A tryptophan sits on a strand of the target, a bacterial VOC domain-containing protein, with a methionine on the neighboring stretch of chain. The binder facing them is a 113-residue nanobody. All structures and outcomes here are computed: a prediction, not an experiment, decides each verdict.

Target: MITKMATVAVYVEDQQRAKVFWTEKVGFEVKQEHPMGPNSSWLEVGPAGAQTALVLYPKSMMSNWQEQKASIVFECTEVEKTYETMRANGVVFQGELNKMQWGTYATFQDEDGNSFLLKG

Starting binder: QVQLVESGGGLVQPGRSLRLSCAASGYVDIDFASAWYRQAPGKQRELVASIFRNGNTYYADSVKGRFTISRDNGKNTVYLQMNSLKPEDTAVYYCNVLGPRYWGQGTQVTVSS

Numbering runs sequentially along each chain, not by an antibody scheme. Each step mutates the running best binder and is compared with it.

## Step 1

Problem: Does Asn54Asp + Tyr58Glu help, hurt or do neither?

Solution: It is predicted to hurt. In CDR2, Asn54 hydrogen-bonds to the backbone of target Ser60 and Met61, while Tyr58 rests on target Gly37 and Pro38. The variant cannot be placed confidently. Acids may suit these uncharged patches poorly.

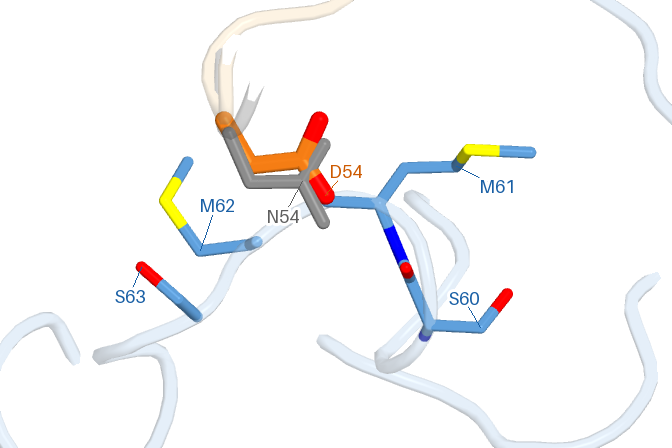
Asn54Asp on the earlier pose near target Ser60 and Met61, with the old side chain gray, the new orange and the target blue. Dashes in these pictures mark polar contacts in a single prediction; the description keeps to bonds found in a majority of the models.

## Step 2

Problem: What is the expected outcome of Ser50Met + Arg101Ser?

Solution: Probably diminished binding. Ser50 in CDR2 touches target Met36 and hydrogen-bonds to its backbone. Arg101 in CDR3 forms a salt bridge with target Glu44. Neither replacement can reproduce its predecessor's polar contact, and no reliable pose emerges.

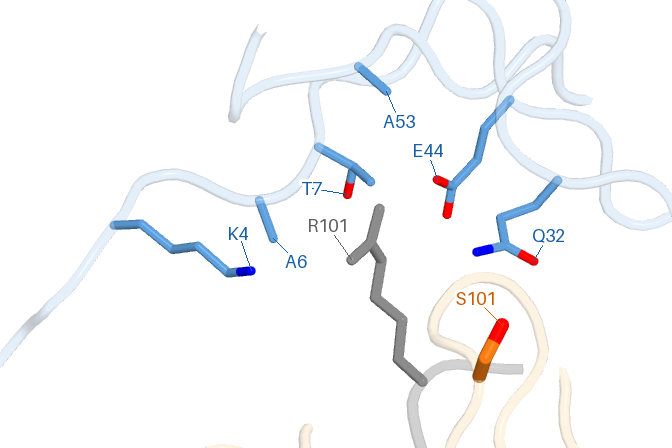
Arg101Ser on the earlier pose near target Lys4 and Glu44.

## Step 3

Problem: Does Leu98Asn + Pro100Ser reduce affinity?

Solution: No, it raises predicted affinity greatly. In CDR3, Leu98 and Pro100 give up their packing on target Trp42, and Pro100 also on Gln32 and His34. Their replacements only graze the target, but binder Gly99 gains a backbone hydrogen bond to target Gln32. The loop may settle better with small polar residues. Both mutations carry forward.

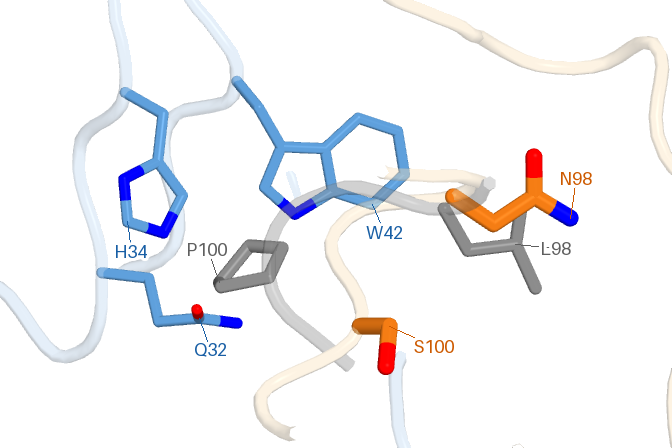
Leu98Asn + Pro100Ser beside target Gln32, His34 and Trp42.

## Step 4

Problem: Is Ser50Tyr + Asn54Lys likely to gain or lose affinity?

Solution: Likely to lose a great deal. Larger side chains replace two that hydrogen-bond to the target backbone, at Met36 and Ser60. With no dependable pose, crowding is only a guess.

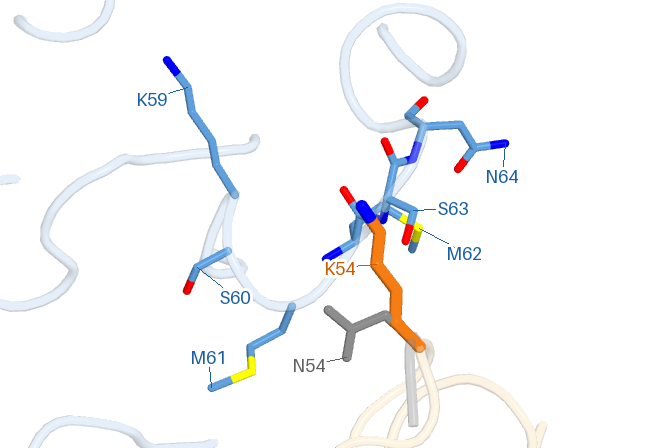
Asn54Lys on the earlier pose near target Ser60 and Met61.

## Step 5

Problem: How is binding affected by Gly99Tyr + Ser100Phe?

Solution: Very negatively, in the prediction. Two rings enter CDR3 where Gly99 bonds to target Gln32 and Ser100 brushes it. The placement becomes uncertain, perhaps because the loop lacks room for them.

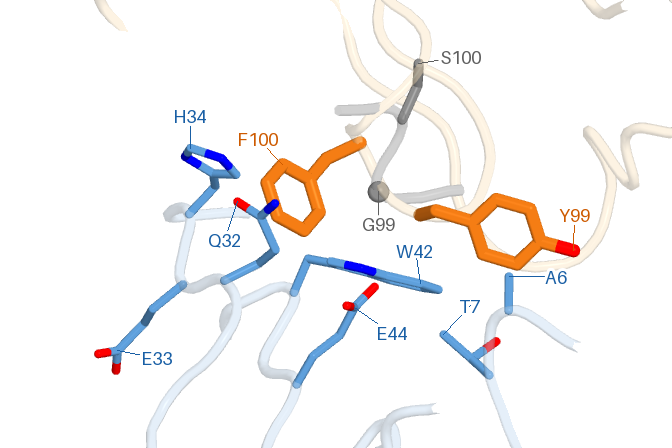
Gly99Tyr + Ser100Phe near target Gln32, His34 and Trp42.

## Step 6

Problem: Does Arg53Gln compromise recognition of the target?

Solution: No, predicted recognition improves. Like arginine, this CDR2 glutamine lies against target Met62 and makes a backbone hydrogen bond to target Tyr57. It adds bonds to the backbone of target Met61 and Ser63, suggesting that a shorter, neutral amide fits here. Gln53 carries forward.

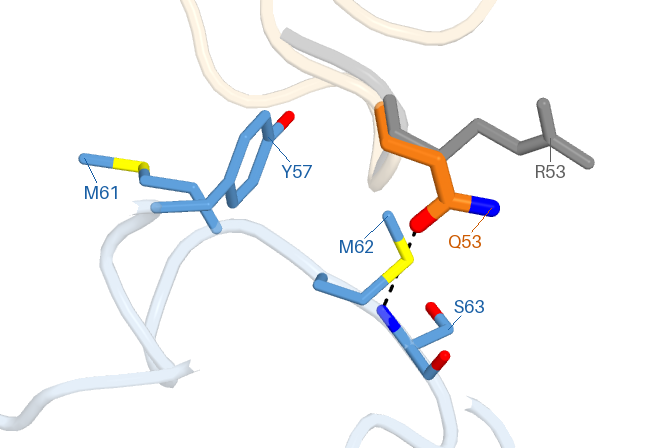
Arg53Gln beside target Tyr57, Met61, Met62 and Ser63.

## Step 7

Problem: Does Ser50Asp + Ser100Leu help, hurt or do neither?

Solution: It is predicted to hurt badly, leaving no trustworthy pose. Aspartate brings charge to target Met36 and cannot donate serine's hydrogen bond, while leucine adds bulk near target Gln32. Either could be responsible.

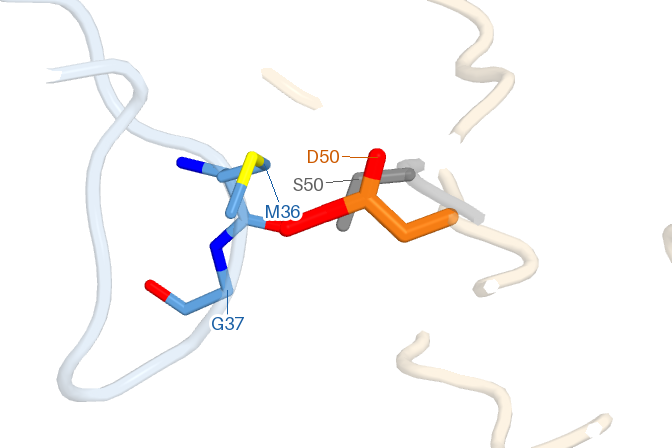
Ser50Asp beside target Met36 and Gly37.

## Step 8

Problem: What is the expected outcome of Tyr27Leu + Phe32Met?

Solution: Probably improved binding. In CDR1, position 27 has no lasting target contact before or after. Met32 keeps phenylalanine's packing on target Trp42 and Tyr57 and its backbone bond to Tyr57, but loses target Met62. These contacts do not explain the gain. Both mutations carry forward.

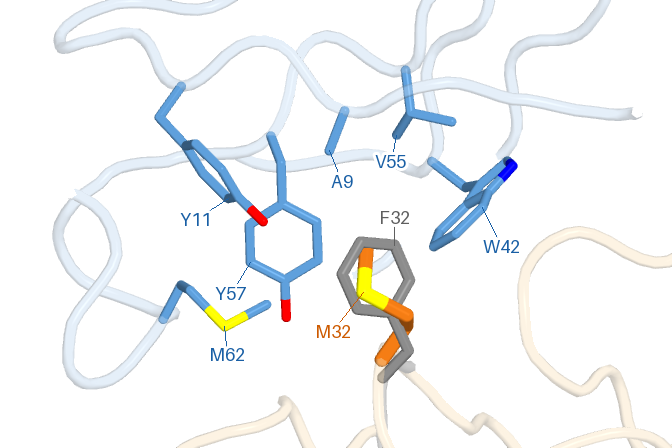
Phe32Met among target Trp42, Tyr57 and Met62.

## Step 9

Problem: Does Ser50Tyr reduce affinity?

Solution: Yes, predicted affinity drops sharply. Tyrosine alone is enough to leave the pose uncertain. It has a hydroxyl, but probably holds it too far out to replace serine's bond to the target Met36 backbone.

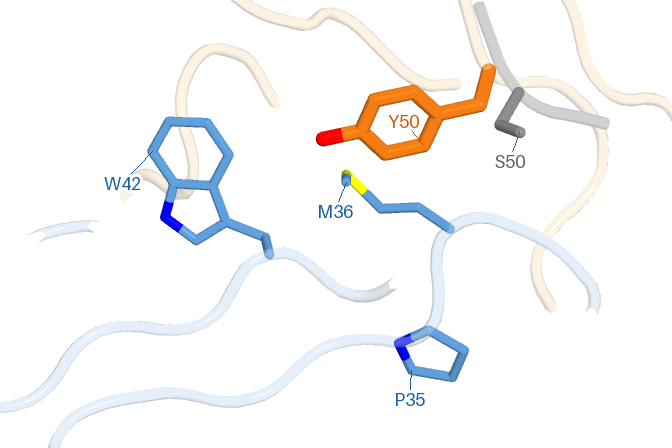
Ser50Tyr near target Pro35, Met36 and Trp42.

## Step 10

Problem: Is Gln53Leu likely to gain or lose affinity?

Solution: Likely to lose heavily. Leucine preserves the contacts with target Tyr57 and Met62 but drops the hydrogen bond to target Ser63. Packing alone seems insufficient here.

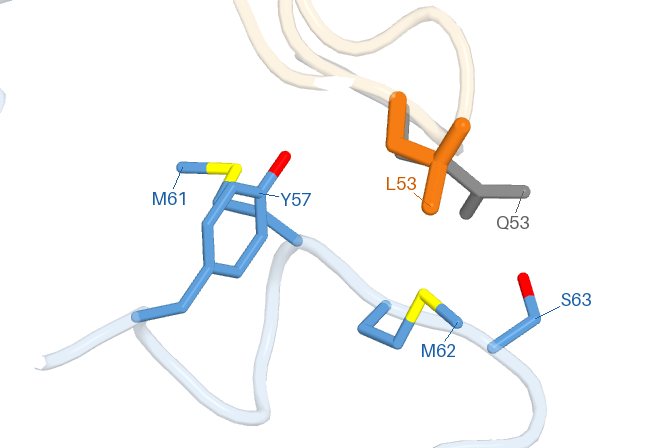
Gln53Leu beside target Tyr57, Met62 and Ser63.

## Step 11

Problem: How is binding affected by Ser34Glu + Ala35Ile?

Solution: The predicted effect is strongly negative. Both original CDR1 residues skim target Met36. Ile35 now packs against it, and Glu34 makes no stable contact. Despite some gains elsewhere, binder Ser50, Gln53 and Asn54 lose contacts with target Met36, Tyr57 and Met61, respectively. The added bulk may shift CDR2.

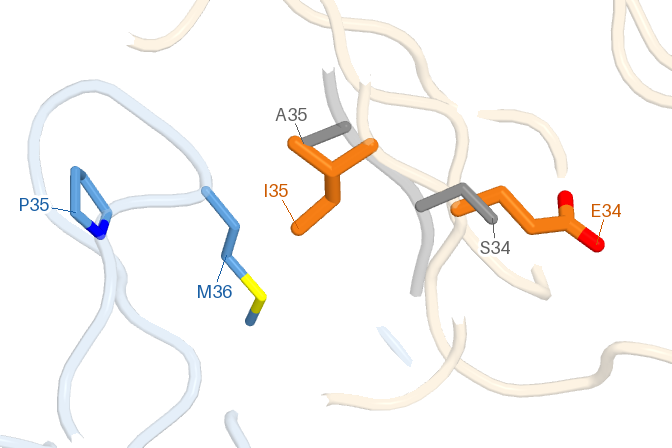
Ser34Glu + Ala35Ile beside target Pro35 and Met36.

## Step 12

Problem: Does Ser50His compromise recognition?

Solution: Yes, severely in the model, which finds no convincing pose. Histidine can donate a hydrogen bond, so its failure suggests that size matters against target Met36.

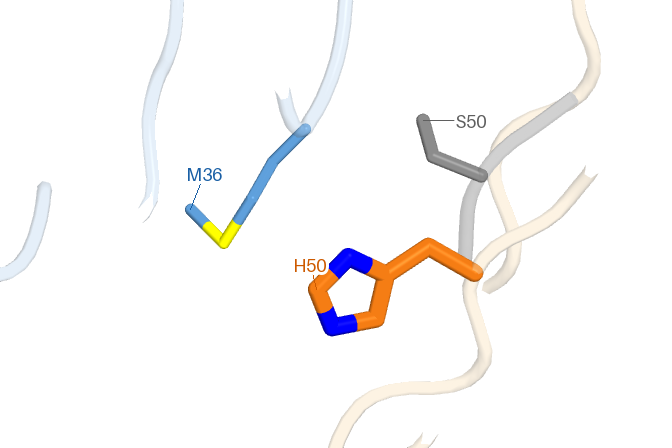
Ser50His beside target Met36.

## Step 13

Problem: Does Phe52Gln + Tyr58Leu help, hurt or do neither?

Solution: It is predicted to hurt considerably. Phe52 spans target Met36 and Met61. Glutamine keeps Met61 and bonds to target Tyr57, but loses Met36. Leu58 retains target Gly37 without Pro38, and binder Asn56 leaves target Met61. Broad rings probably cover this surface better.

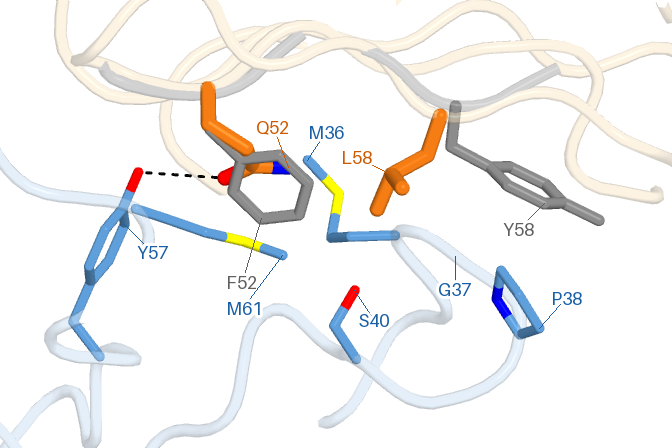
Phe52Gln + Tyr58Leu near target Met36, Pro38, Tyr57 and Met61.

## Step 14

Problem: What is the expected outcome of Ser34Gly + Arg101His?

Solution: Probably diminished binding. Position 34 still only grazes target Met36. His101 trades the salt bridge for hydrogen bonds to target Gln32 and Glu44, while binder Met32 loses its hold on target Trp42 and Tyr57. The new bonds apparently do not compensate.

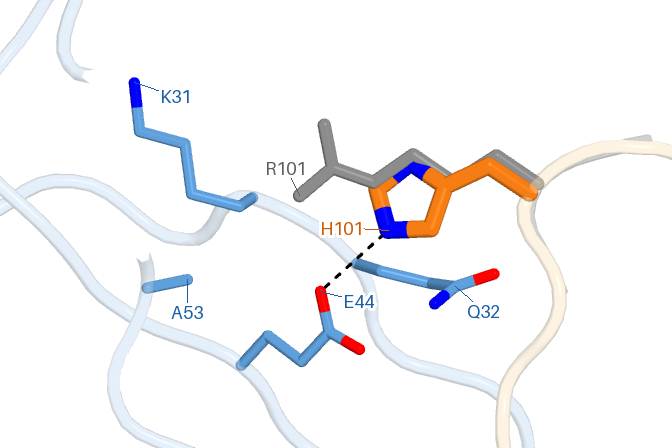
Arg101His near target Gln32 and Glu44.

## Step 15

Problem: Does Asn54Met + Gly99Gln reduce affinity?

Solution: Yes, predicted affinity falls steeply. Met54 extends its packing to target Met62 and Ser63 but loses the bond to target Ser60. Gln99 reaches target Trp42 but loses the bond to target Gln32. Extra packing seems a poor exchange for these hydrogen bonds.

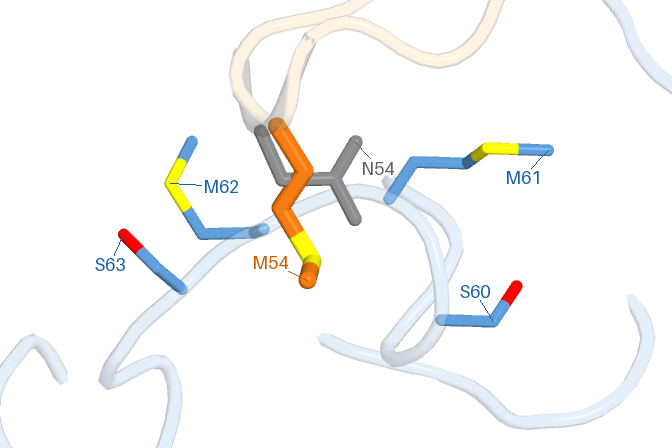
Asn54Met beside target Ser60, Met61, Met62 and Ser63.

## Step 16

Problem: Is Ala35Trp + Arg101Lys likely to gain or lose affinity?

Solution: Likely to lose substantially. Trp35 contacts target His34, Met36 and Trp42, far more than alanine reaches, but binder Ser50 stops packing on target Met36. Lys101 rests on target Gln32 and, though positive, forms no salt bridge with target Glu44. Either change could contribute.

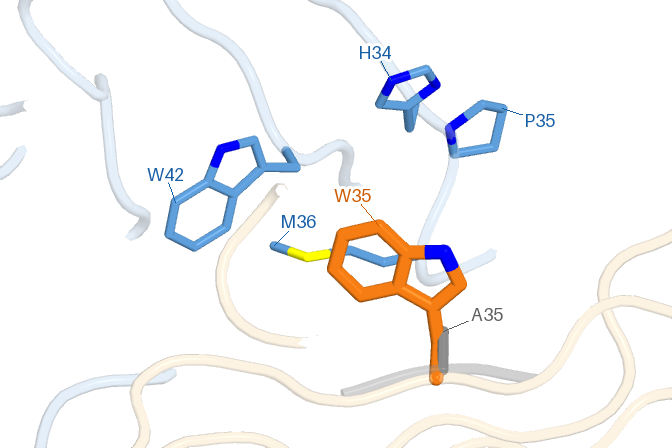
Ala35Trp near target His34, Met36 and Trp42.

## Step 17

Problem: How is binding affected by Ala33Met + Arg101Asn?

Solution: Very negatively, as modelled. In CDR1, Met33 touches target Met36 and Trp42, just as alanine does. Asn101 swaps the salt bridge for packing on target Gln32, and binder Asn98 gains contacts with target Trp42. The lost charge pair is a plausible cause, though crowding at position 33 is possible too.

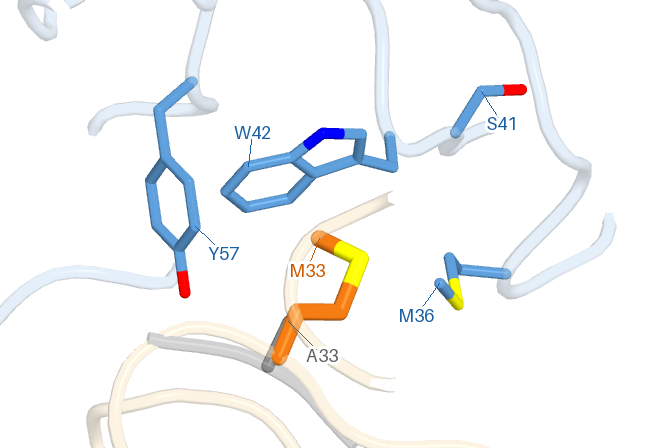
Ala33Met beside target Met36 and Trp42.

## Step 18

Problem: Does Ala33Tyr + Gln53Met compromise recognition?

Solution: Yes, predicted recognition suffers greatly, and the pose is unresolved. Tyrosine may overfill alanine's place against target Met36 and Trp42, while methionine lacks glutamine's amide for bonding to target Ser63.

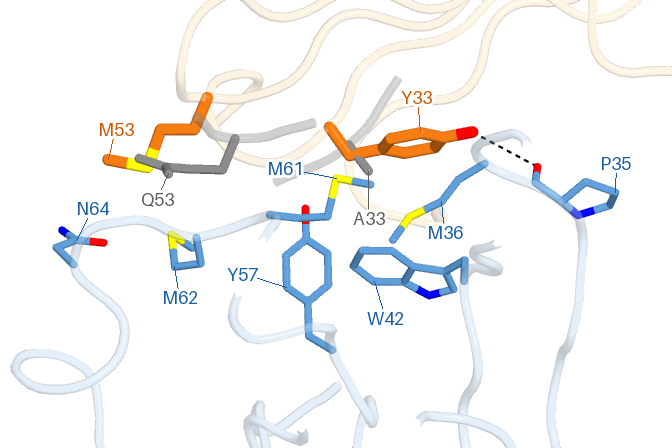
Ala33Tyr + Gln53Met near target Met36, Trp42, Tyr57 and Met62.

## What the target wants

The overall best comes from step 8 and carries Tyr27Leu + Phe32Met + Arg53Gln + Leu98Asn + Pro100Ser. It has a confident modelled interface and is predicted to bind far better than the start.

Final binder: QVQLVESGGGLVQPGRSLRLSCAASGLVDIDMASAWYRQAPGKQRELVASIFQNGNTYYADSVKGRFTISRDNGKNTVYLQMNSLKPEDTAVYYCNVNGSRYWGQGTQVTVSS

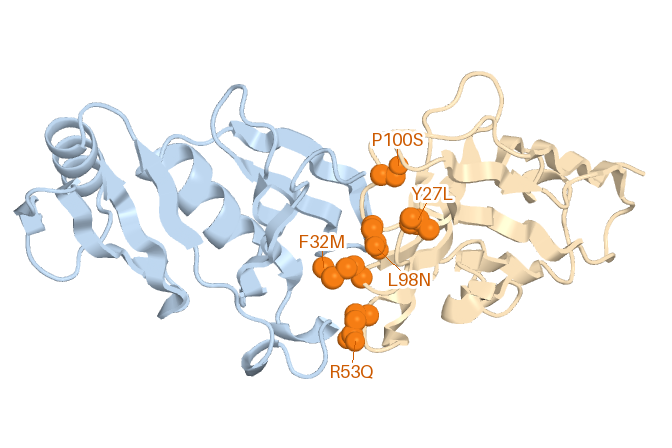
The final complex, with the target pale blue, the binder pale orange and the changed side chains as orange spheres.

The predictions favor small binder residues around target Met36, most clearly Ser50 and more tentatively Ala33 and Ala35. Hydrophobic packing comes from binder Met32 on target Trp42 and Tyr57, Phe52 on target Met36 and Met61, and Tyr58 on target Gly37 and Pro38. Framework Tyr37 and Leu47, never varied, meet target Pro35.

They also favor neutral amides at binder positions 53 and 54, bonding to the backbone of target Ser63 and Ser60. In CDR3, they favor compact Asn98, Gly99 and Ser100, with Gly99 bonding to target Gln32, and Arg101 paired with target Glu44.

The clearest things to avoid are a ring at binder position 50 and leucine at 53. Bulk at 33, 35, 99 or 100 and replacement of Asn54 or Arg101 also fare poorly, though only paired mutations test these. Added packing is not expected to pay when it costs existing polar contacts.